# Side-chain changes in a minibinder against a DUF3168 domain-containing protein

The target is a DUF3168 domain-containing protein from Nocardioides simplex.

Target sequence, possibly one domain of the protein: MSDIATLVAFLTGDPLVRVYELNKVPERPEHPYVVLSLSHAAPGPATSDGHKSTPKRIVARAFARTADGLEEVCAALDGRLNGRALPLPDSPVAEFEMSTDVDRDAATTGVLGSLMTYKF

Starting binder sequence: SHPMKREITRLLRLIEEAGRGLPQYRERVEKFRILHKAGMKSNNAILLSQLIDDFRRFYEFLEAQQ

All structures, and all judgments of how a change affects binding, are computed rather than measured.

## 1. L35T and L47M

Combining L35T and L47M greatly decreases predicted affinity relative to the starting design. Originally, binder L35 in helix 2 lies against target A9, F10 and P87, while binder L47 in helix 3 covers target A85, L86 and P87. The candidate has no reliable modelled placement, possibly because two hydrophobic contacts are disturbed together.

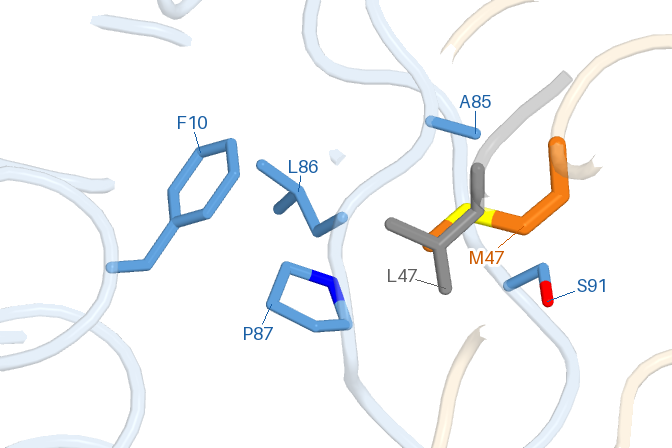
L47M near target F10, A85, L86, P87 and S91, with the old side chain gray, the new one orange and target residues blue. The close-ups each come from a single predicted structure, whose polar contacts are dashed; only those that persist from model to model count as bonds in the text.

## 2. K31L and I34F

With K31L and I34F, predicted binding is much weaker. In the starting helix 2, K31 rests on target A9 and T12, and I34 on target M1, T6 and A9. The model cannot confidently position the candidate, so the effects of removing lysine and adding an aromatic ring remain unresolved.

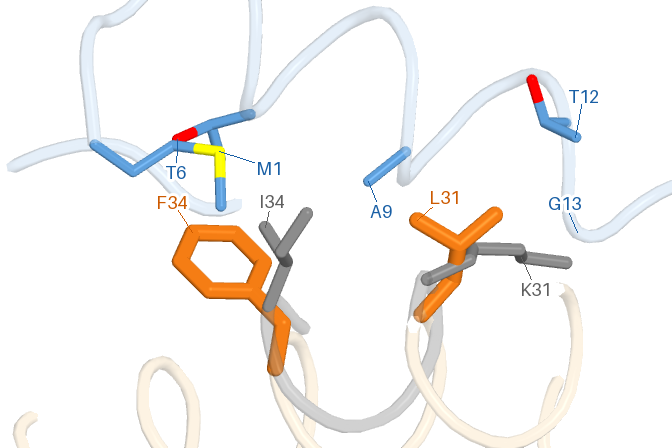
K31L and I34F beside target M1, T6, A9, T12 and G13.

## 3. L47Y

L47Y alone makes the binder far less likely to bind, by the model. No dependable complex emerges. Tyrosine's large, rigid ring may not fit where leucine meets the target's A85–P87 stretch.

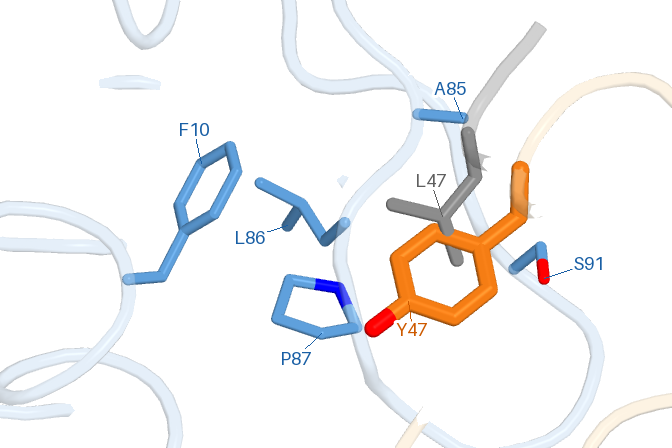
L47Y with target F10, A85, L86, P87 and S91.

## 4. K31L and I34H

The predicted effect of K31L with I34H is strongly negative, and the binding geometry is uncertain. Histidine may be too polar to replace isoleucine against target M1, T6 and A9. However, K31L is shared with candidate 2 and could account for both results.

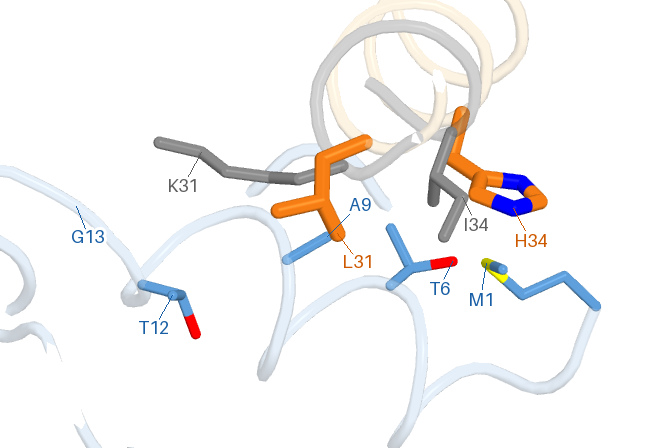
K31L and I34H near target M1, T6, A9, T12 and G13.

## 5. K37E and G39A

Predicted affinity increases with K37E and G39A, and this candidate becomes the current lead. Neither original residue contacts the target consistently. Binder E37 now grazes target M1, binder A39 makes no stable contact, and binder L51 gains packing against target F10. Alanine may steady helix 2 better than flexible glycine, but its contribution cannot be separated from the charge reversal.

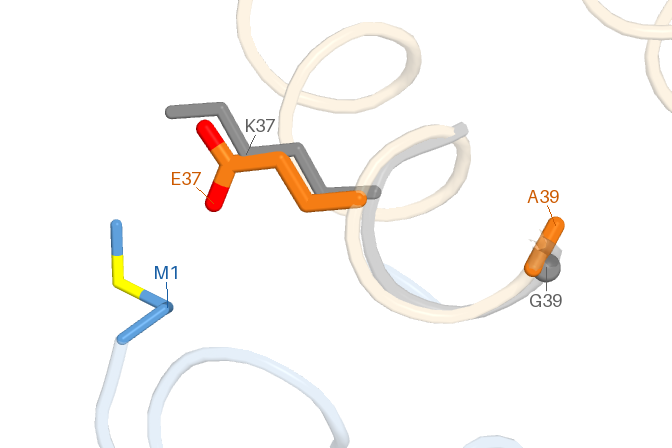
K37E and G39A with target M1.

## 6. S49E and Q65N

Adding S49E and Q65N gives stronger predicted binding, and both are carried forward. These helix 3 positions lack persistent target contacts before and after, so the contacts do not explain the gain.

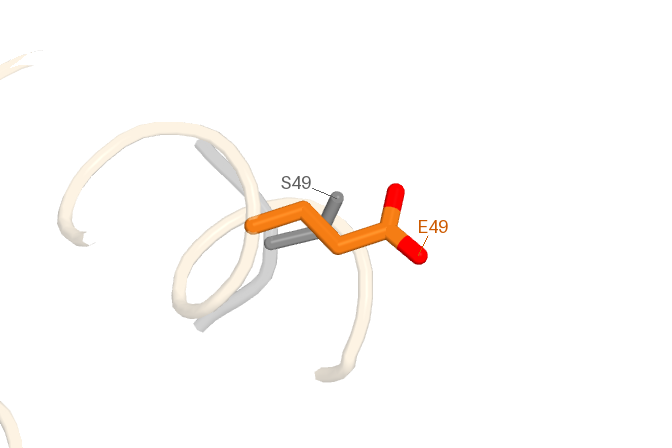
S49E, with no target residue near enough to show.

## 7. L47M

On the current lead, L47M sharply decreases predicted affinity. Methionine keeps leucine's contacts with target A85 and P87 but loses target L86. That loss need not be the cause: a longer, more flexible side chain may simply fit this patch less well than a branched one.

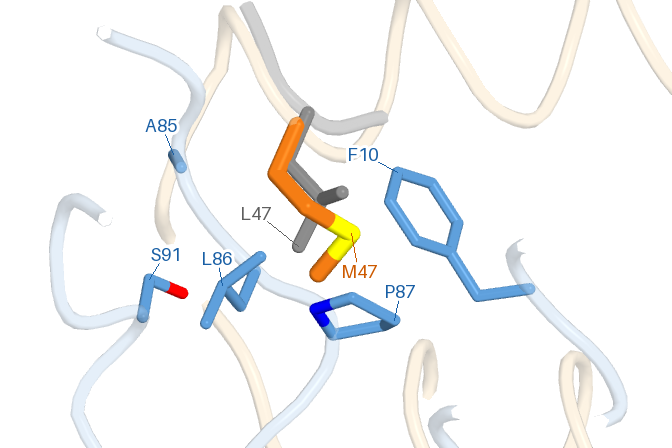
L47M beside target F10, A85, L86, P87 and S91.

## 8. L35Y

The L35Y candidate is much less likely to bind, by the model. Leucine sits against A9 and F10 of a target helix, whereas the tyrosine variant cannot be placed reliably. The ring and hydroxyl plausibly crowd this nonpolar site.

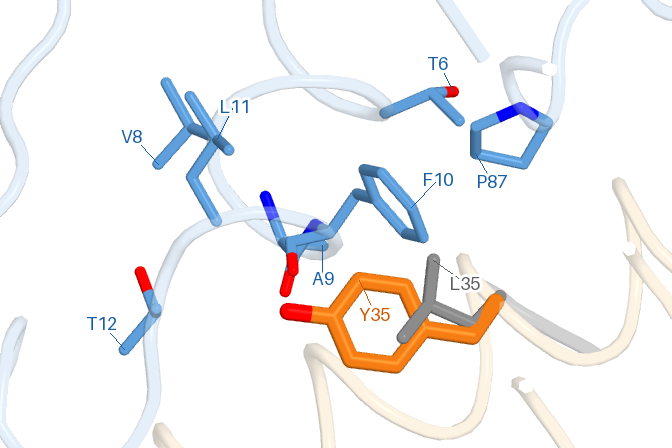
L35Y overlaid on the earlier design's pose, near target residues including T6, A9, F10 and P87.

## 9. D54E

D54E has a negative predicted effect. Both aspartate and glutamate form a salt bridge from helix 3 to target R80, so the contacts offer no clear explanation. The extra methylene may make the pairing geometrically less favorable.

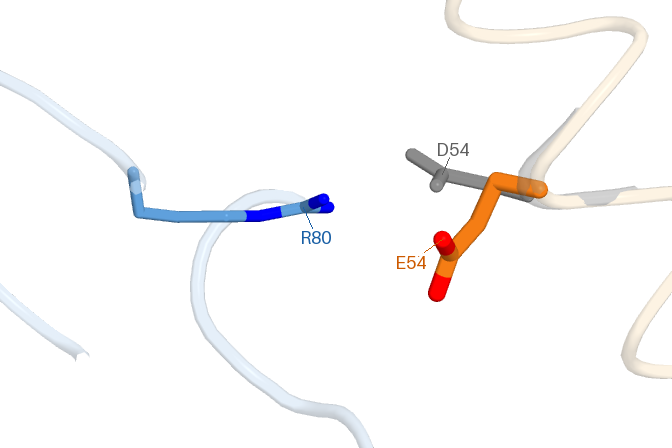
D54E with target R80.

## 10. L47V

With L47V, predicted affinity increases, making this candidate the current lead. Valine retains target A85 and P87 but gives up target L86, and binder S42 loses its hydrogen bond to target S91. Both lost contacts therefore appear dispensable. A compact, branched side chain may sit more comfortably against this stretch.

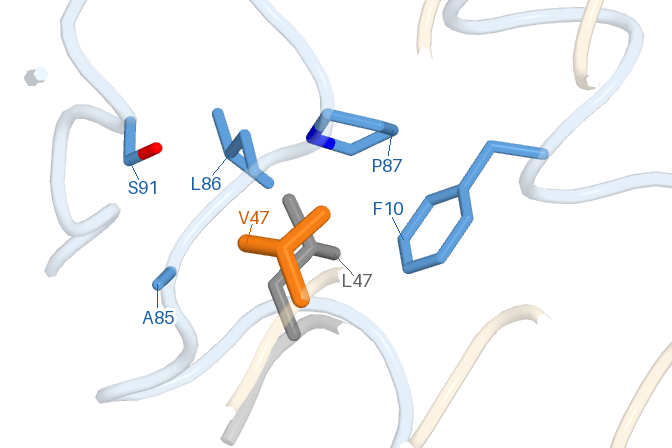
L47V near target F10, A85, L86, P87 and S91.

## 11. D54E

Repeated in the V47 background, D54E makes predicted binding much weaker. The salt bridge to target R80 persists, and binder R57 is no longer close to that arginine. Separating like charges should help, so the contacts do not account for the decline. Both backgrounds suggest a preference for aspartate's shorter reach.

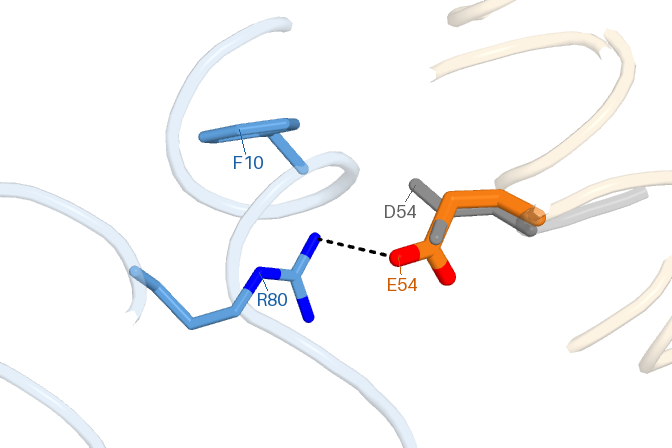
D54E beside target F10 and R80.

## 12. K31W and L51I

Together, K31W and L51I produce a large decrease in predicted affinity. Tryptophan still lies against target A9 and T12 but lacks the hydrogen bond to T12 that lysine makes in the current lead. At binder position 51, light contact with target F10 and P87 shrinks to P87 alone. Either loss could contribute.

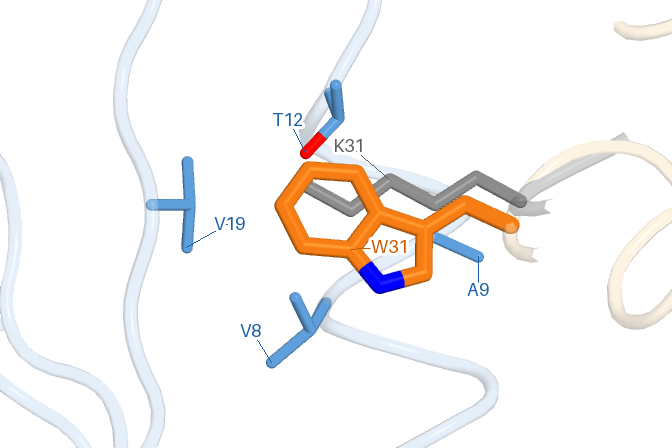
K31W with target V8, A9, T12 and V19.

## 13. R28L and L35N

A candidate carrying R28L and L35N is far less likely to bind, by the model, and has no convincing bound arrangement. In the current lead, R28 only brushes target T12 and G13, while L35 meets target A9 and F10. Polar asparagine probably suits that hydrophobic pair poorly, although its effect is not isolated.

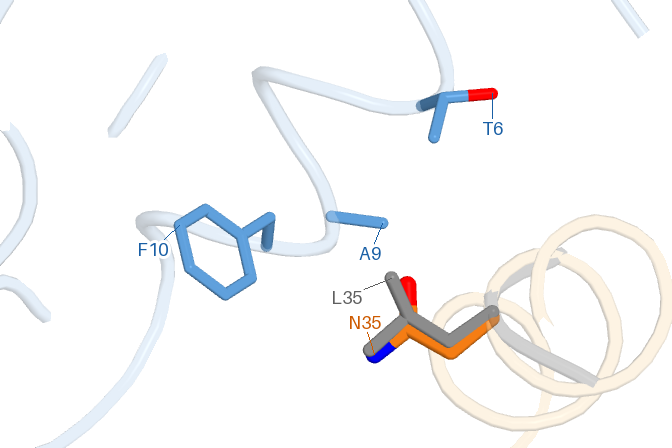
L35N superimposed on the earlier design's pose, with target T6, A9 and F10.

## 14. K31Y and L51S

For K31Y with L51S, the predicted effect is strongly negative. The changes remove the lysine that hydrogen-bonds to target T12 and the leucine that skims target F10 and P87. Aromatic bulk at one site or lost hydrophobic surface at the other could be responsible, but the modelled complex is too uncertain to tell.

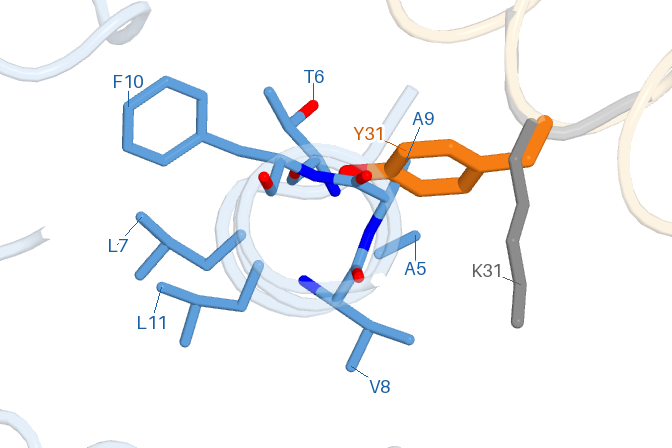
K31Y laid over the earlier design's pose, beside target residues A5 through L11.

## 15. L51I

L51I by itself weakens predicted binding. Isoleucine keeps a marginal contact with target P87 but no longer reaches target F10, suggesting that leucine's shape matters even at a light contact. The decline is smaller than in candidate 12, implying that K31W adds a penalty there.

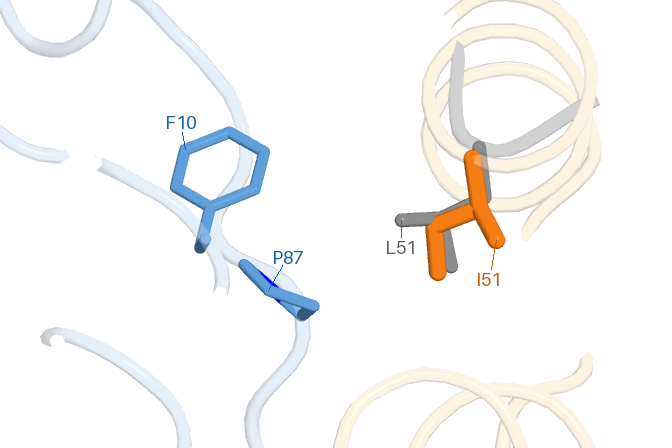
L51I near target F10 and P87.

## 16. V47L and Q66N

Predicted affinity decreases with V47L and Q66N. Leucine regains target L86, and the hydrogen bond from binder S42 to target S91 returns. The binder's last residue has no lasting target contact in either form. Although Q66N may contribute, the result agrees with candidate 10: additional contacts need not mean a better fit.

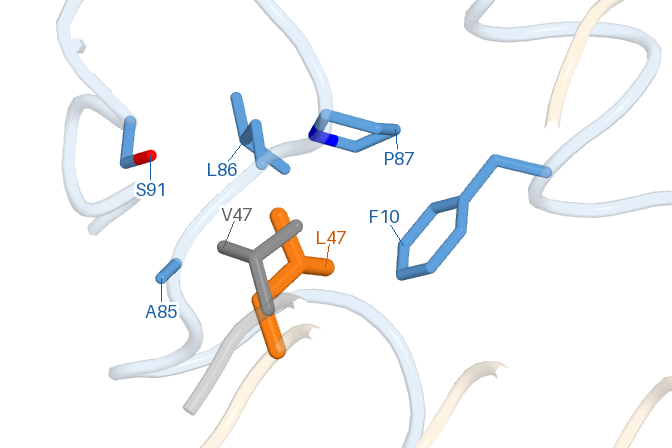
V47L with target F10, A85, L86, P87 and S91.

## 17. R28K and E37Q

R28K and E37Q leave the binder less likely to bind, by the model. Lysine preserves arginine's glancing contacts with target T12 and G13 and adds one with target D14. Glutamine, like glutamate, just reaches target M1. Losing the negative charge may matter, but these faint contacts do not identify a cause.

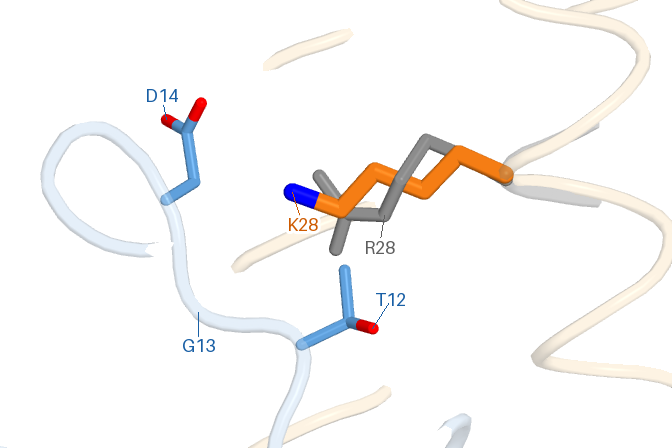
R28K beside target T12, G13 and D14.

## 18. R28L and D54L

Predicted binding is far weaker with R28L and D54L. Binder L28 settles against target T12, while position 54 exchanges its salt bridge to target R80 for contact with target G13. Binder Q50 gains a hydrogen bond to the backbone of target A85 but leaves target F10. Binder R57 gains a salt bridge to target D14, and binder K31 loses its hydrogen bond to target T12. The interface seems to shift, with the new interactions failing to compensate for those lost.

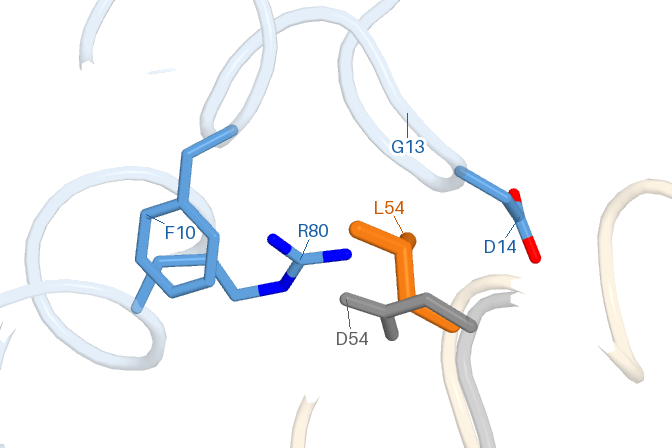
D54L with target F10, G13, D14 and R80.

## 19. L51Y and D54E

Pairing L51Y with D54E greatly decreases predicted affinity, and no trustworthy placement results. Tyrosine may crowd the space leucine occupies near target F10 and P87. However, lengthening the aspartate that pairs with target R80 is already strongly unfavorable in candidate 11, so tyrosine's own cost is unknown.

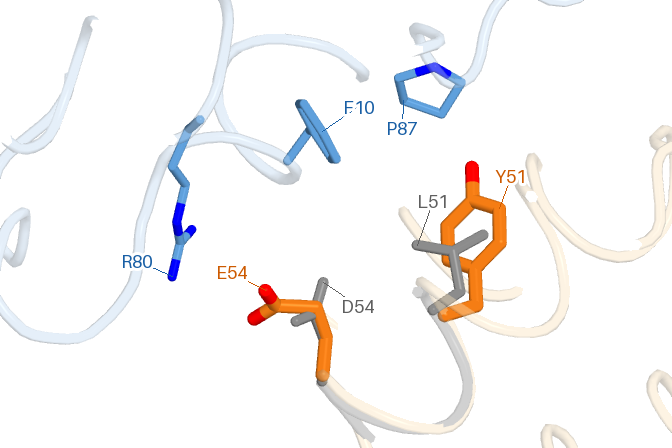
D54E and L51Y near target F10, R80 and P87.

## Final design and target preferences

Candidate 10 is the best design overall. It carries K37E, G39A, L47V, S49E and Q65N, and its predicted binding is much stronger than that of the starting design.

Final binder sequence: SHPMKREITRLLRLIEEAGRGLPQYRERVEKFRILHEAAMKSNNAIVLEQLIDDFRRFYEFLEANQ

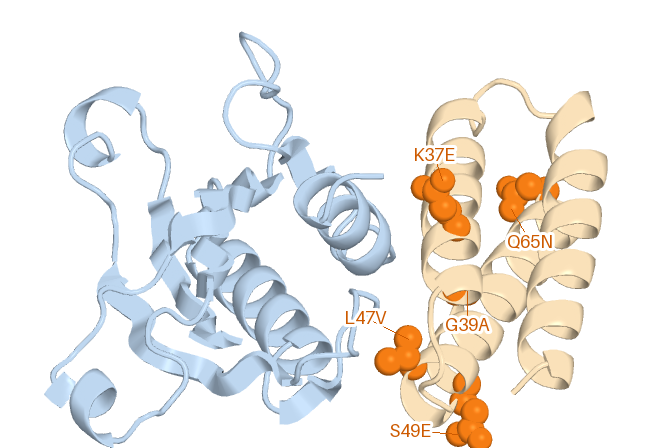
The final complex, with the target pale blue, the binder pale orange and side chains that differ from the start as orange spheres.

The predictions favor modestly sized aliphatic side chains supported by specific polar contacts. On binder helix 2, I34 covers target M1, T6 and A9, L35 meets target A9 and F10, and A38 meets target P87. Lysine is favored at binder position 31, where it both packs against the target helix and hydrogen-bonds to T12.

On helix 3, the model prefers valine at 47 against target A85 and P87, leucine at 51 near target F10, and aspartate at 54 opposite target R80. Binder Q50 contacts target F10 and hydrogen-bonds to target R84, while binder loop residue N44 rests on target S91; alternatives at these two positions and at 38 are untested. The predictions also favor keeping K37E with G39A and S49E with Q65N, despite their scant direct contact.

The changes to avoid, by the model, are tyrosine at binder position 35 or 47, methionine at 47, isoleucine at 51 and glutamate at 54. Every candidate that replaces K31 or I34, makes position 35 or 51 polar, or removes the charge at 54 also has much weaker predicted binding, although most of that evidence comes from paired changes.